# Designing a minibinder against the acyl-CoA thioester hydrolase YciA

Target, bacterial YciA: MSERIPSGELCVRTLAMPGDTNPNGDIFGGWVLSQMDIAGGIYSGKRCSGRTVTVAVDSMTFHRPVLVGDVVCCYCETVKEGNTSLAVKIEAWVIRKHESHRTIVTEGVFTYVAVDENRKPRSINSSEY

Starting binder: EVRFNVRLVLPDAKSADVFREALRKAIEIMKKKPFKSAEEEFVGFMKAMAKLMKELEKEAKKKKQ

In silico complex, binder last:
């Protein structure tokens, strides 16, 4: 029996705090999306050797809410490379308080474009450095 | 489980900040609204994001000119 496990490189690990909650006491979905974008920025910046910008978010799936005290783990995996762009699948998983297994909460595909110091697109294989 | 597609095309570097600005504003808006479920909050958030991105992109183009 196989179970889903995270795929990709862990880029962000964040503890969900009370200050990030909605009126129902759950963590805002927007906060989760922001954590995923931070992870993708780290990942894409490393792959593209420099500055990248987010240009698209596609195929978002909301599975489960994030709760206060969850450890949110964002995993990044390249799903498509263009000349100046990188499509990154980002999975947000949690380790629930007092649990030993990981549970997927949100996933989506974020597209990043490599840019130079003037924010003009550059090849993902070139270096801003 | 809710599936939601948002597609944004950013034409230049000034517009690259639109995504993060919309995120911040949408979170503030949703903090003040009651909703019945996490799914409804997520859908409402994504709709607010789309609207804010459109508005901020229009403002960015105006300032570029």
């Amino acid at each position: 029996m196989s179970e889903r496990i995270p795929s990709g490189e862990l880029c962000v690990r964040t503890l969900a705090m009370p200050g990030d909650t909605n009126p129902n006491g759950d963590i805002f979905g927007g906060w989760v999306l922001s954590q995923m974008d931070i992870a993708g920025g780290i990942y894409s910046g490393k792959r593209c050797s420099g500055r990248t910008v987010t240009v698209a978010v596609d195929s978002m799936t909301f599975h489960r809410p994030v709760l206060v005290g969850d450890v949110v783990c964002c995993y990044c995996e390249t799903v498509k490379e263009g000349n100046t762009s990188l499509a990154v699948k980002i999975e947000a998983w949690v380790i629930r308080k007092h649990e030993s297994h990981r549970t997927i909460v949100t996933e989506g595909v974020f597209t990043y474009v490599a840019v130079d110091e003037n924010r003009k697109p550059r090849s993902i294989n070139s270096s801003e450095y | 489980e809710v599936r939601f597609n948002v597609r944004l095309v950013l034409p230049d570097a000034k517009s690259a900040d639109v995504f993060r600005e919309a995120l911040r504003k949408a979170i503030e808006i949703m903090k003040k609204k009651p909703f019945k479920s996490a799914e409804e909050e997520f859908v409402g958030f994504m709709k607010a994001m789309a609207k804010l991105m459109k508005e901020l992109e229009k403002e960015a183009k105006k300032k570029k000119q």

The structures and the effect of every sequence change are inferred by computation, not measured.

## 1. F19W/E41A

What happens when F19W enlarges an aromatic ring in the binder's first helix and E41A removes a charge from its second?

Prediction: Computed binding goes down. Neither design settles into a reliable position on the target, so there are no contacts to explain the drop, and the two changes cannot be judged separately. The starting design remains the parent, the sequence on which the next candidate is built.

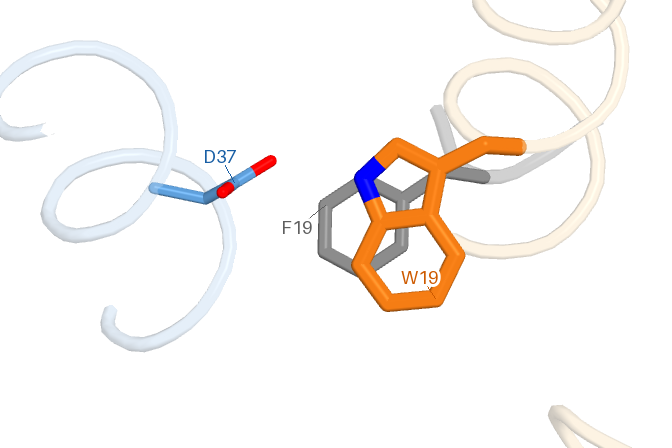
F19W near target Asp37, with the old binder laid onto the new pose, the old side chain in gray, the new one in orange and target residues in blue. Throughout, dashed lines are the polar contacts of just the one model drawn; a bond that most other predictions lack is treated as absent in the text.

## 2. F35R/F45M

How does the binder respond to trading two phenylalanines, one for a charged residue in a loop (F35R) and one for a flexible hydrophobic residue in the second helix (F45M)?

Prediction: Predicted affinity is about the same. The binder's placement stays uncertain, so the result says little about what either position needs. Neither change is kept.

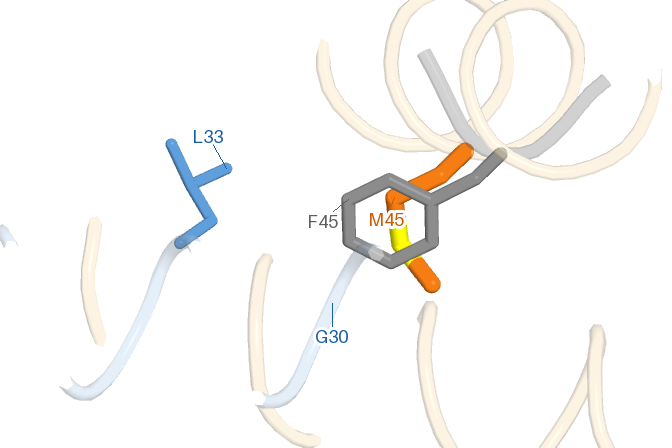
F45M, shown with target Gly30 and Leu33.

## 3. R20H/F42L

What follows from putting smaller side chains in both binder helices, R20H in the first and F42L in the second?

Prediction: The modelled interface deteriorates. One change removes a long positive side chain and the other an aromatic ring, but without a dependable pose before or after, the loss cannot be traced to either. The parent stays as it is.

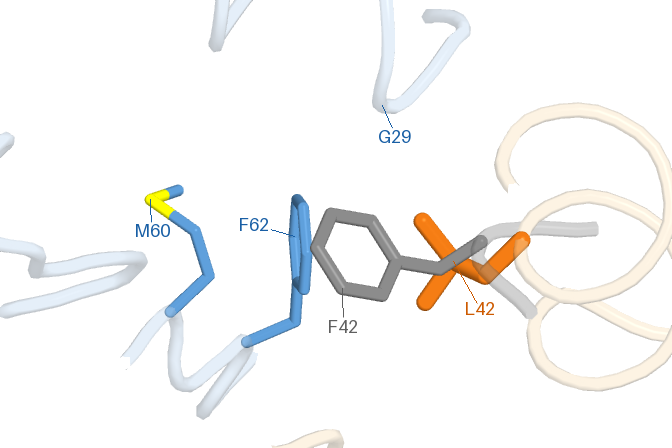
F42L, shown with target Gly29, Met60 and Phe62.

## 4. L10F

What does L10F do by placing an aromatic ring on the binder's strand?

Prediction: It lowers predicted affinity. Phenylalanine is bulkier and more rigid than leucine, but neither version docks convincingly, so any structural explanation would be a guess. Leu10 is retained.

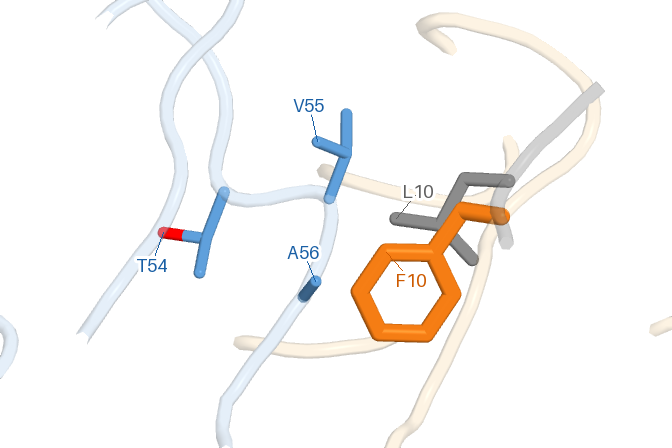
L10F, shown with target Thr54, Val55 and Ala56.

## 5. V9E

How does the design fare when V9E swaps a valine on the same strand for a negatively charged residue?

Prediction: The modelled interface improves, and the binder now takes up a defined position. Its Glu9 rests against Ala56 on a target strand, while its Leu8 forms a backbone hydrogen bond with target Val57, as paired strands do. Glutamate's methylene groups can pack against a small neighbor, but no charged partner appears, so the contacts do not fully explain the gain. This candidate becomes the parent.

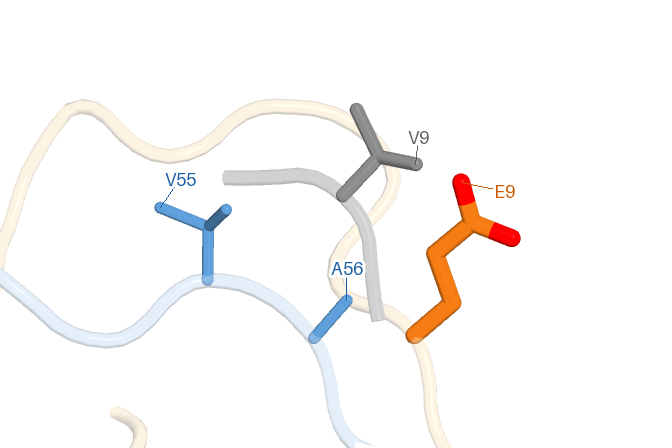
V9E beside target Val55 and Ala56, with the old binder laid onto the new pose.

## 6. L8I

What is the effect of L8I, which replaces a leucine on the binder's strand with its isomer?

Prediction: Computed binding goes down sharply. In the parent, binder Leu8 pairs backbone to backbone with target Val57; with Ile8, the binder has no reliable placement at all. Isoleucine has the same backbone groups but branches closer to the main chain, so side-chain shape may decide whether the strands can meet. The change is dropped.

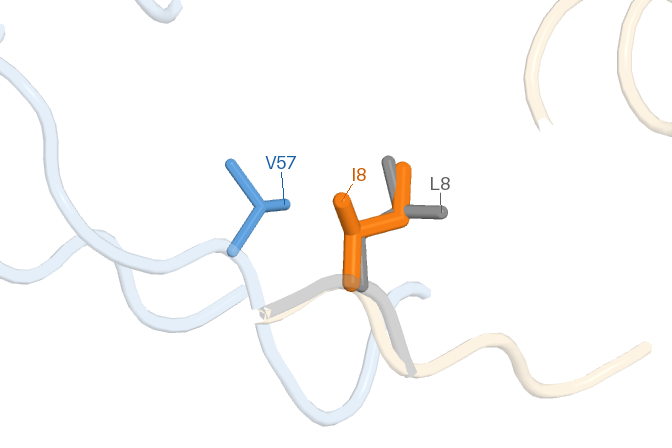
L8I, shown with target Val57.

## 7. L8I/F35H

What happens when L8I on the strand is combined with F35H in the loop between the binder's helices?

Prediction: Predicted affinity is again far lower. The defined pose disappears, and with it the bond from binder Leu8 to target Val57. Binder Phe35 had no consistent contact to lose. L8I alone caused a large drop, so this candidate reveals only that His35 does not rescue it. The parent is unchanged.

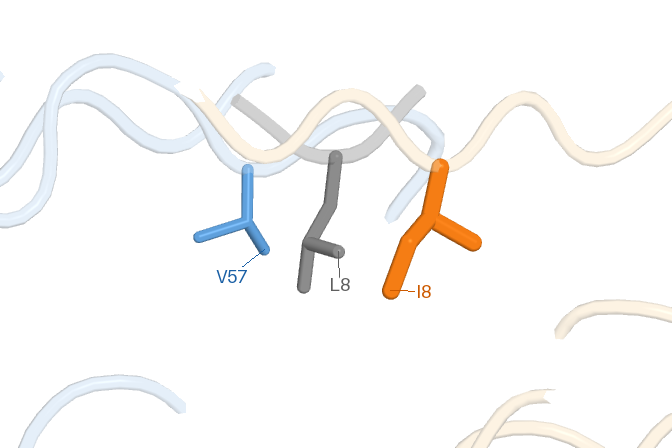
The L8I change of this pair, shown with target Val57.

## 8. N5P/F35H

How does the binder fare with F35H alongside N5P, which puts a proline in its N-terminal stretch?

Prediction: Computed binding goes up. Where binder Phe35 had no lasting partner, His35 makes a hydrogen bond involving the backbone with Asn24 in a target loop. Binder Asn5 only grazed target Ser59 and Met60, and Pro5 only grazes Asp58. Elsewhere, binder Met46 gains a contact with target Met60.

Histidine plausibly suits this asparagine-rich loop, and proline may stiffen the binder's extended segment, but neither change is tested alone. Both are carried forward.

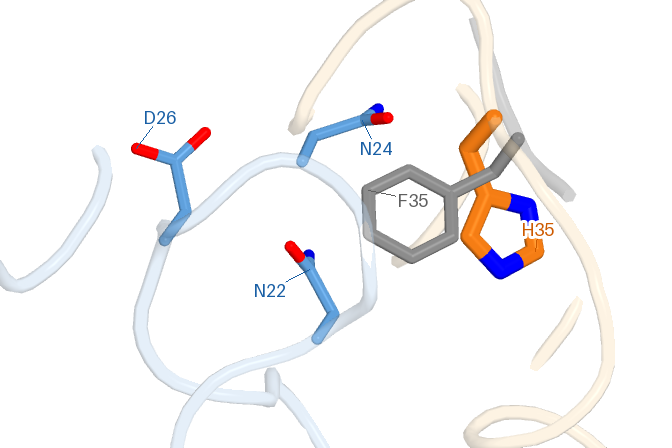
F35H, shown with target Asn22, Asn24 and Asp26.

## 9. V2Y/R7K

What comes of two changes near the binder's N-terminus, the larger side chain of V2Y and the charge-preserving R7K?

Prediction: Predicted affinity is higher. Binder Tyr2 keeps the backbone hydrogen bond that Val2 made with target Phe62. Binder Lys7 still lies against target Asp58, though Arg7's salt bridge to it is lost.

The new contacts appear elsewhere: binder Arg3 hydrogen-bonds to target Ser59, binder Leu8 packs against target Val57, and binder Ala38 meets target Asp26. A better overall fit may outweigh the salt bridge, although the credit cannot be divided between the changes. Both enter the parent.

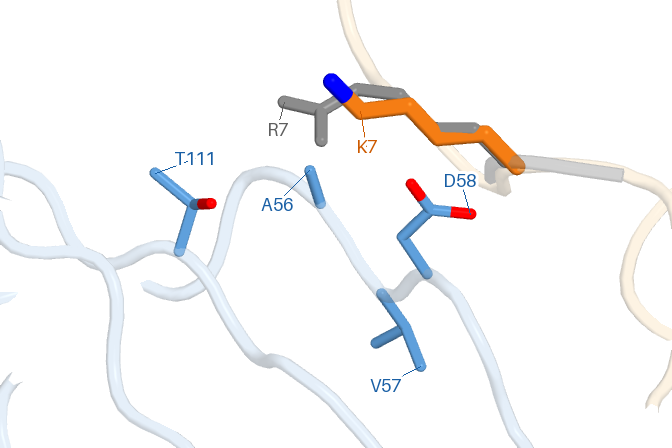
R7K, shown with target Ala56, Val57, Asp58 and Thr111.

## 10. K31R

What does K31R, an exchange of positive residues in the binder's first helix, do?

Prediction: Computed binding holds roughly steady. Binder Lys31 and Arg31 both lean on target Phe28. Each offers a long aliphatic stem that can lie against a ring, which may be why they are interchangeable here. The parent keeps Lys31.

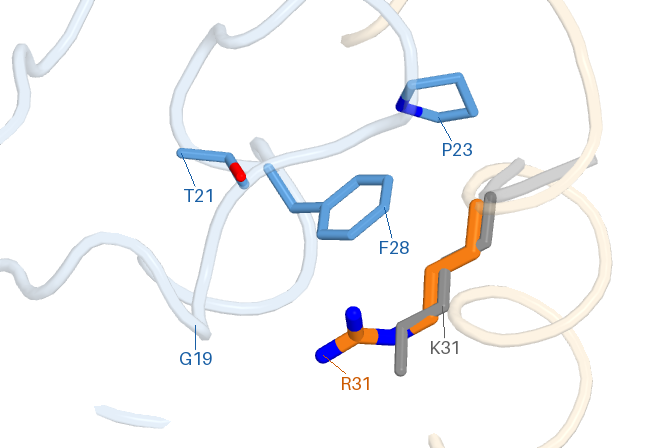
K31R, shown with target Gly19, Thr21, Pro23 and Phe28.

## 11. R3S

What happens when R3S leaves a short polar side chain near the binder's N-terminus?

Prediction: The modelled interface deteriorates badly. Binder Arg3 hydrogen-bonded to target Ser59 and packed against both Ser59 and Thr61, whereas Ser3 offers only a hydrogen bond to Thr61. Serine is probably too short to cover this surface.

Distant contacts also rearrange. Binder Ile27 and Met30 replace Lys31 against target Phe28, and binder Glu41 gains a hydrogen bond to target Asn22, but binder Ala38 loses target Asp26 and Phe62. The change is discarded.

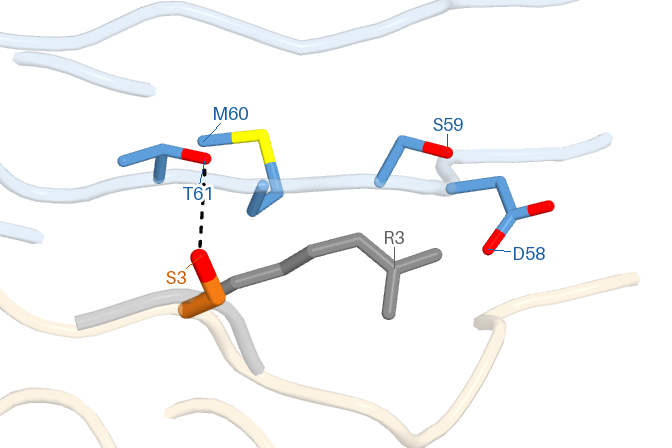
R3S, shown with target Asp58, Ser59, Met60 and Thr61.

## 12. R3Y/A13Y

How do two tyrosines fare, R3Y near the binder's N-terminus and A13Y in the loop after its strand?

Prediction: Predicted affinity is much lower, and the binder no longer docks in a defined way. Its Arg3 had engaged target Ser59 and Thr61, and its Ala13 sat against target Val113. A rigid ring might not reproduce arginine's contacts, or might not fit where a methyl group did. Either change could be responsible, and neither is kept.

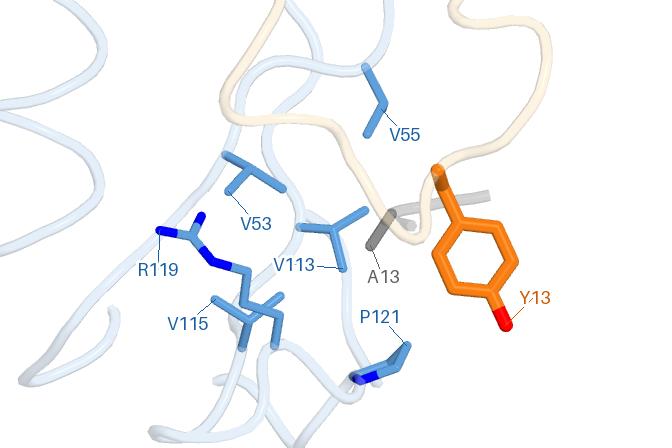
A13Y, shown with target Val53, Val55, Val113, Val115, Arg119 and Pro121.

## 13. A38E

What results from A38E, which adds length and a negative charge at the start of the binder's second helix?

Prediction: Computed binding goes down steeply. Binder Ala38 nestled among target Asp26, Phe62 and Pro65, and Glu38 leaves no trustworthy pose. Glutamate probably crowds this partly hydrophobic spot and may also be repelled by Asp26. Alanine stays.

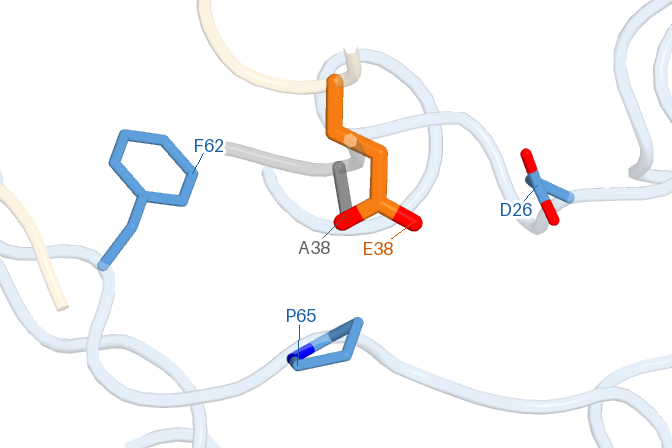
A38E, shown with target Asp26, Phe62 and Pro65.

## 14. F42W

What is the effect of F42W, a larger aromatic side chain in the binder's second helix?

Prediction: The modelled interface deteriorates markedly. Binder Phe42 touched both Met60 and Phe62 of the target, while Trp42 keeps only Phe62. Binder Ala38, a turn away, also loses target Phe62. The wider ring seems to disturb the seating of the helix on this hydrophobic patch, so the parent keeps phenylalanine.

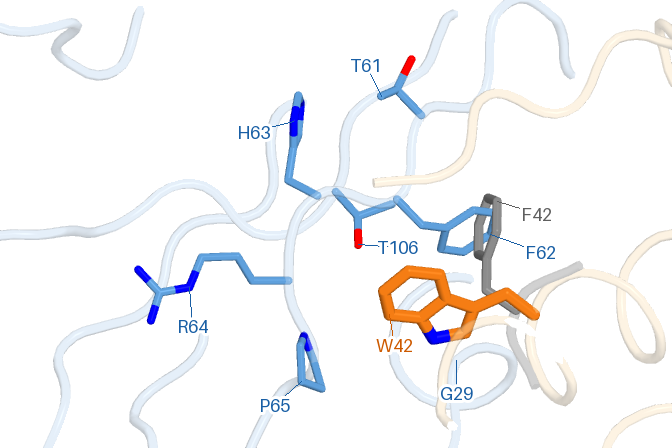
F42W, shown with target residues including Gly29, Phe62 and Pro65.

## 15. R20H

How does R20H, in the binder's first helix, fare on its own in the current parent?

Prediction: The modelled interface improves. Binder Arg20 sat close to target Arg119, bringing two positive charges together. The shorter, mostly neutral His20 instead hydrogen-bonds to Asp37 on a target helix, so it likely both relieves repulsion and adds a polar partner.

The same change was part of the decline in candidate 3, but there it came with F42L, in a binder without a settled pose. Here it is carried forward.

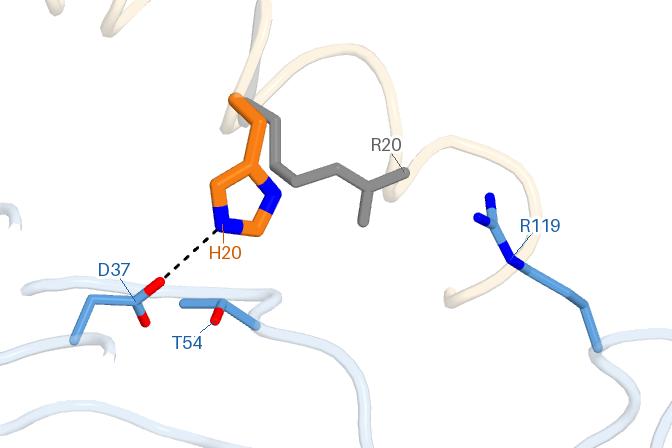
R20H, shown with target Asp37, Thr54 and Arg119.

## 16. F4K/L23M

What happens when F4K puts a charge in the binder's N-terminal stretch and L23M puts an unbranched side chain in its first helix?

Prediction: Computed binding goes down heavily, and the binder shifts on the target. Its Phe4 made a backbone hydrogen bond with target Met60, but Lys4 holds no steady contact. Its Leu23 covered target Gly30, Leu33 and Ser34, while Met23 reaches only Leu33.

The strand pairing appears to slip. Binder Val6 takes over from Tyr2 in bonding to the backbone of target Phe62, and binder Pro5 replaces Glu1 against target Thr61 and His63. The blame cannot be assigned to one change, and both are dropped.

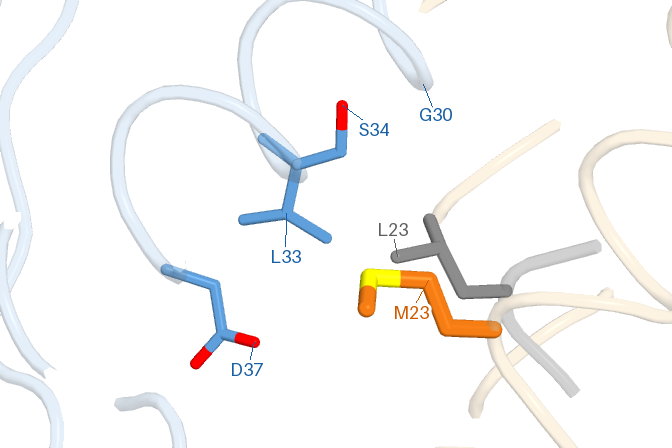
L23M, shown with target Gly30, Leu33, Ser34 and Asp37.

## What the predictions favor

The best design is candidate 15, carrying V2Y/N5P/R7K/V9E/R20H/F35H. Its predicted affinity is far higher than that of the starting binder, and its interface is modelled with confidence.

Final binder: EYRFPVKLELPDAKSADVFHEALRKAIEIMKKKPHKSAEEEFVGFMKAMAKLMKELEKEAKKKKQ

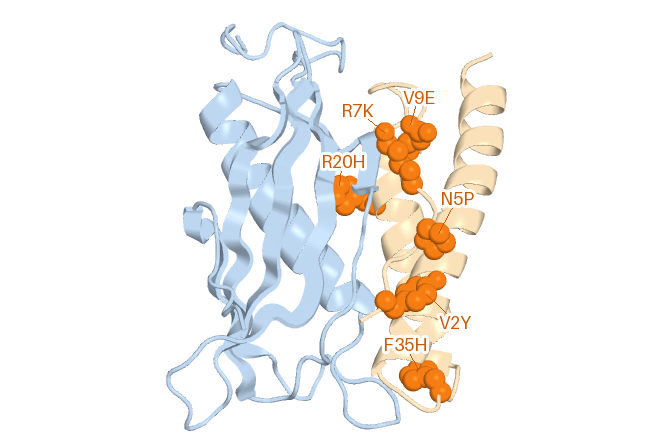
The final complex, with the target in pale blue, the binder in pale orange and the side chains that differ from the start as orange spheres.

The predictions favor a binder that lays an extended chain along target residues 55 to 63. Binder Tyr2, Phe4, Leu8 and Leu10 form backbone hydrogen bonds with target Phe62, Met60, Val57 and Val55, respectively. Side chains still matter along this stretch: leucine is preferred to isoleucine at binder position 8, arginine to serine at 3, and glutamate to valine at 9.

The binder's helices supply closely fitted hydrophobic side chains. Its Phe19 lies against target Asp37, Thr54 and Val57, its Leu23 and Phe45 cover the target helix around Gly30 and Leu33, and its Phe42 and Met46 meet target Met60. Small alanines at binder positions 13 and 38 sit against target Val113 and Phe62, respectively.

Polar contacts complete the modelled interface. Binder Asp17 forms a salt bridge with target Arg119, binder His20 bonds to target Asp37, and binder His35 engages target Asn22 and Asn24. Binder position 31 accepts either lysine or arginine.

The predictions argue against arginine at binder position 20 near target Arg119, glutamate at 38 beside target Asp26, tryptophan at 42, and changes that disturb the strand pairing.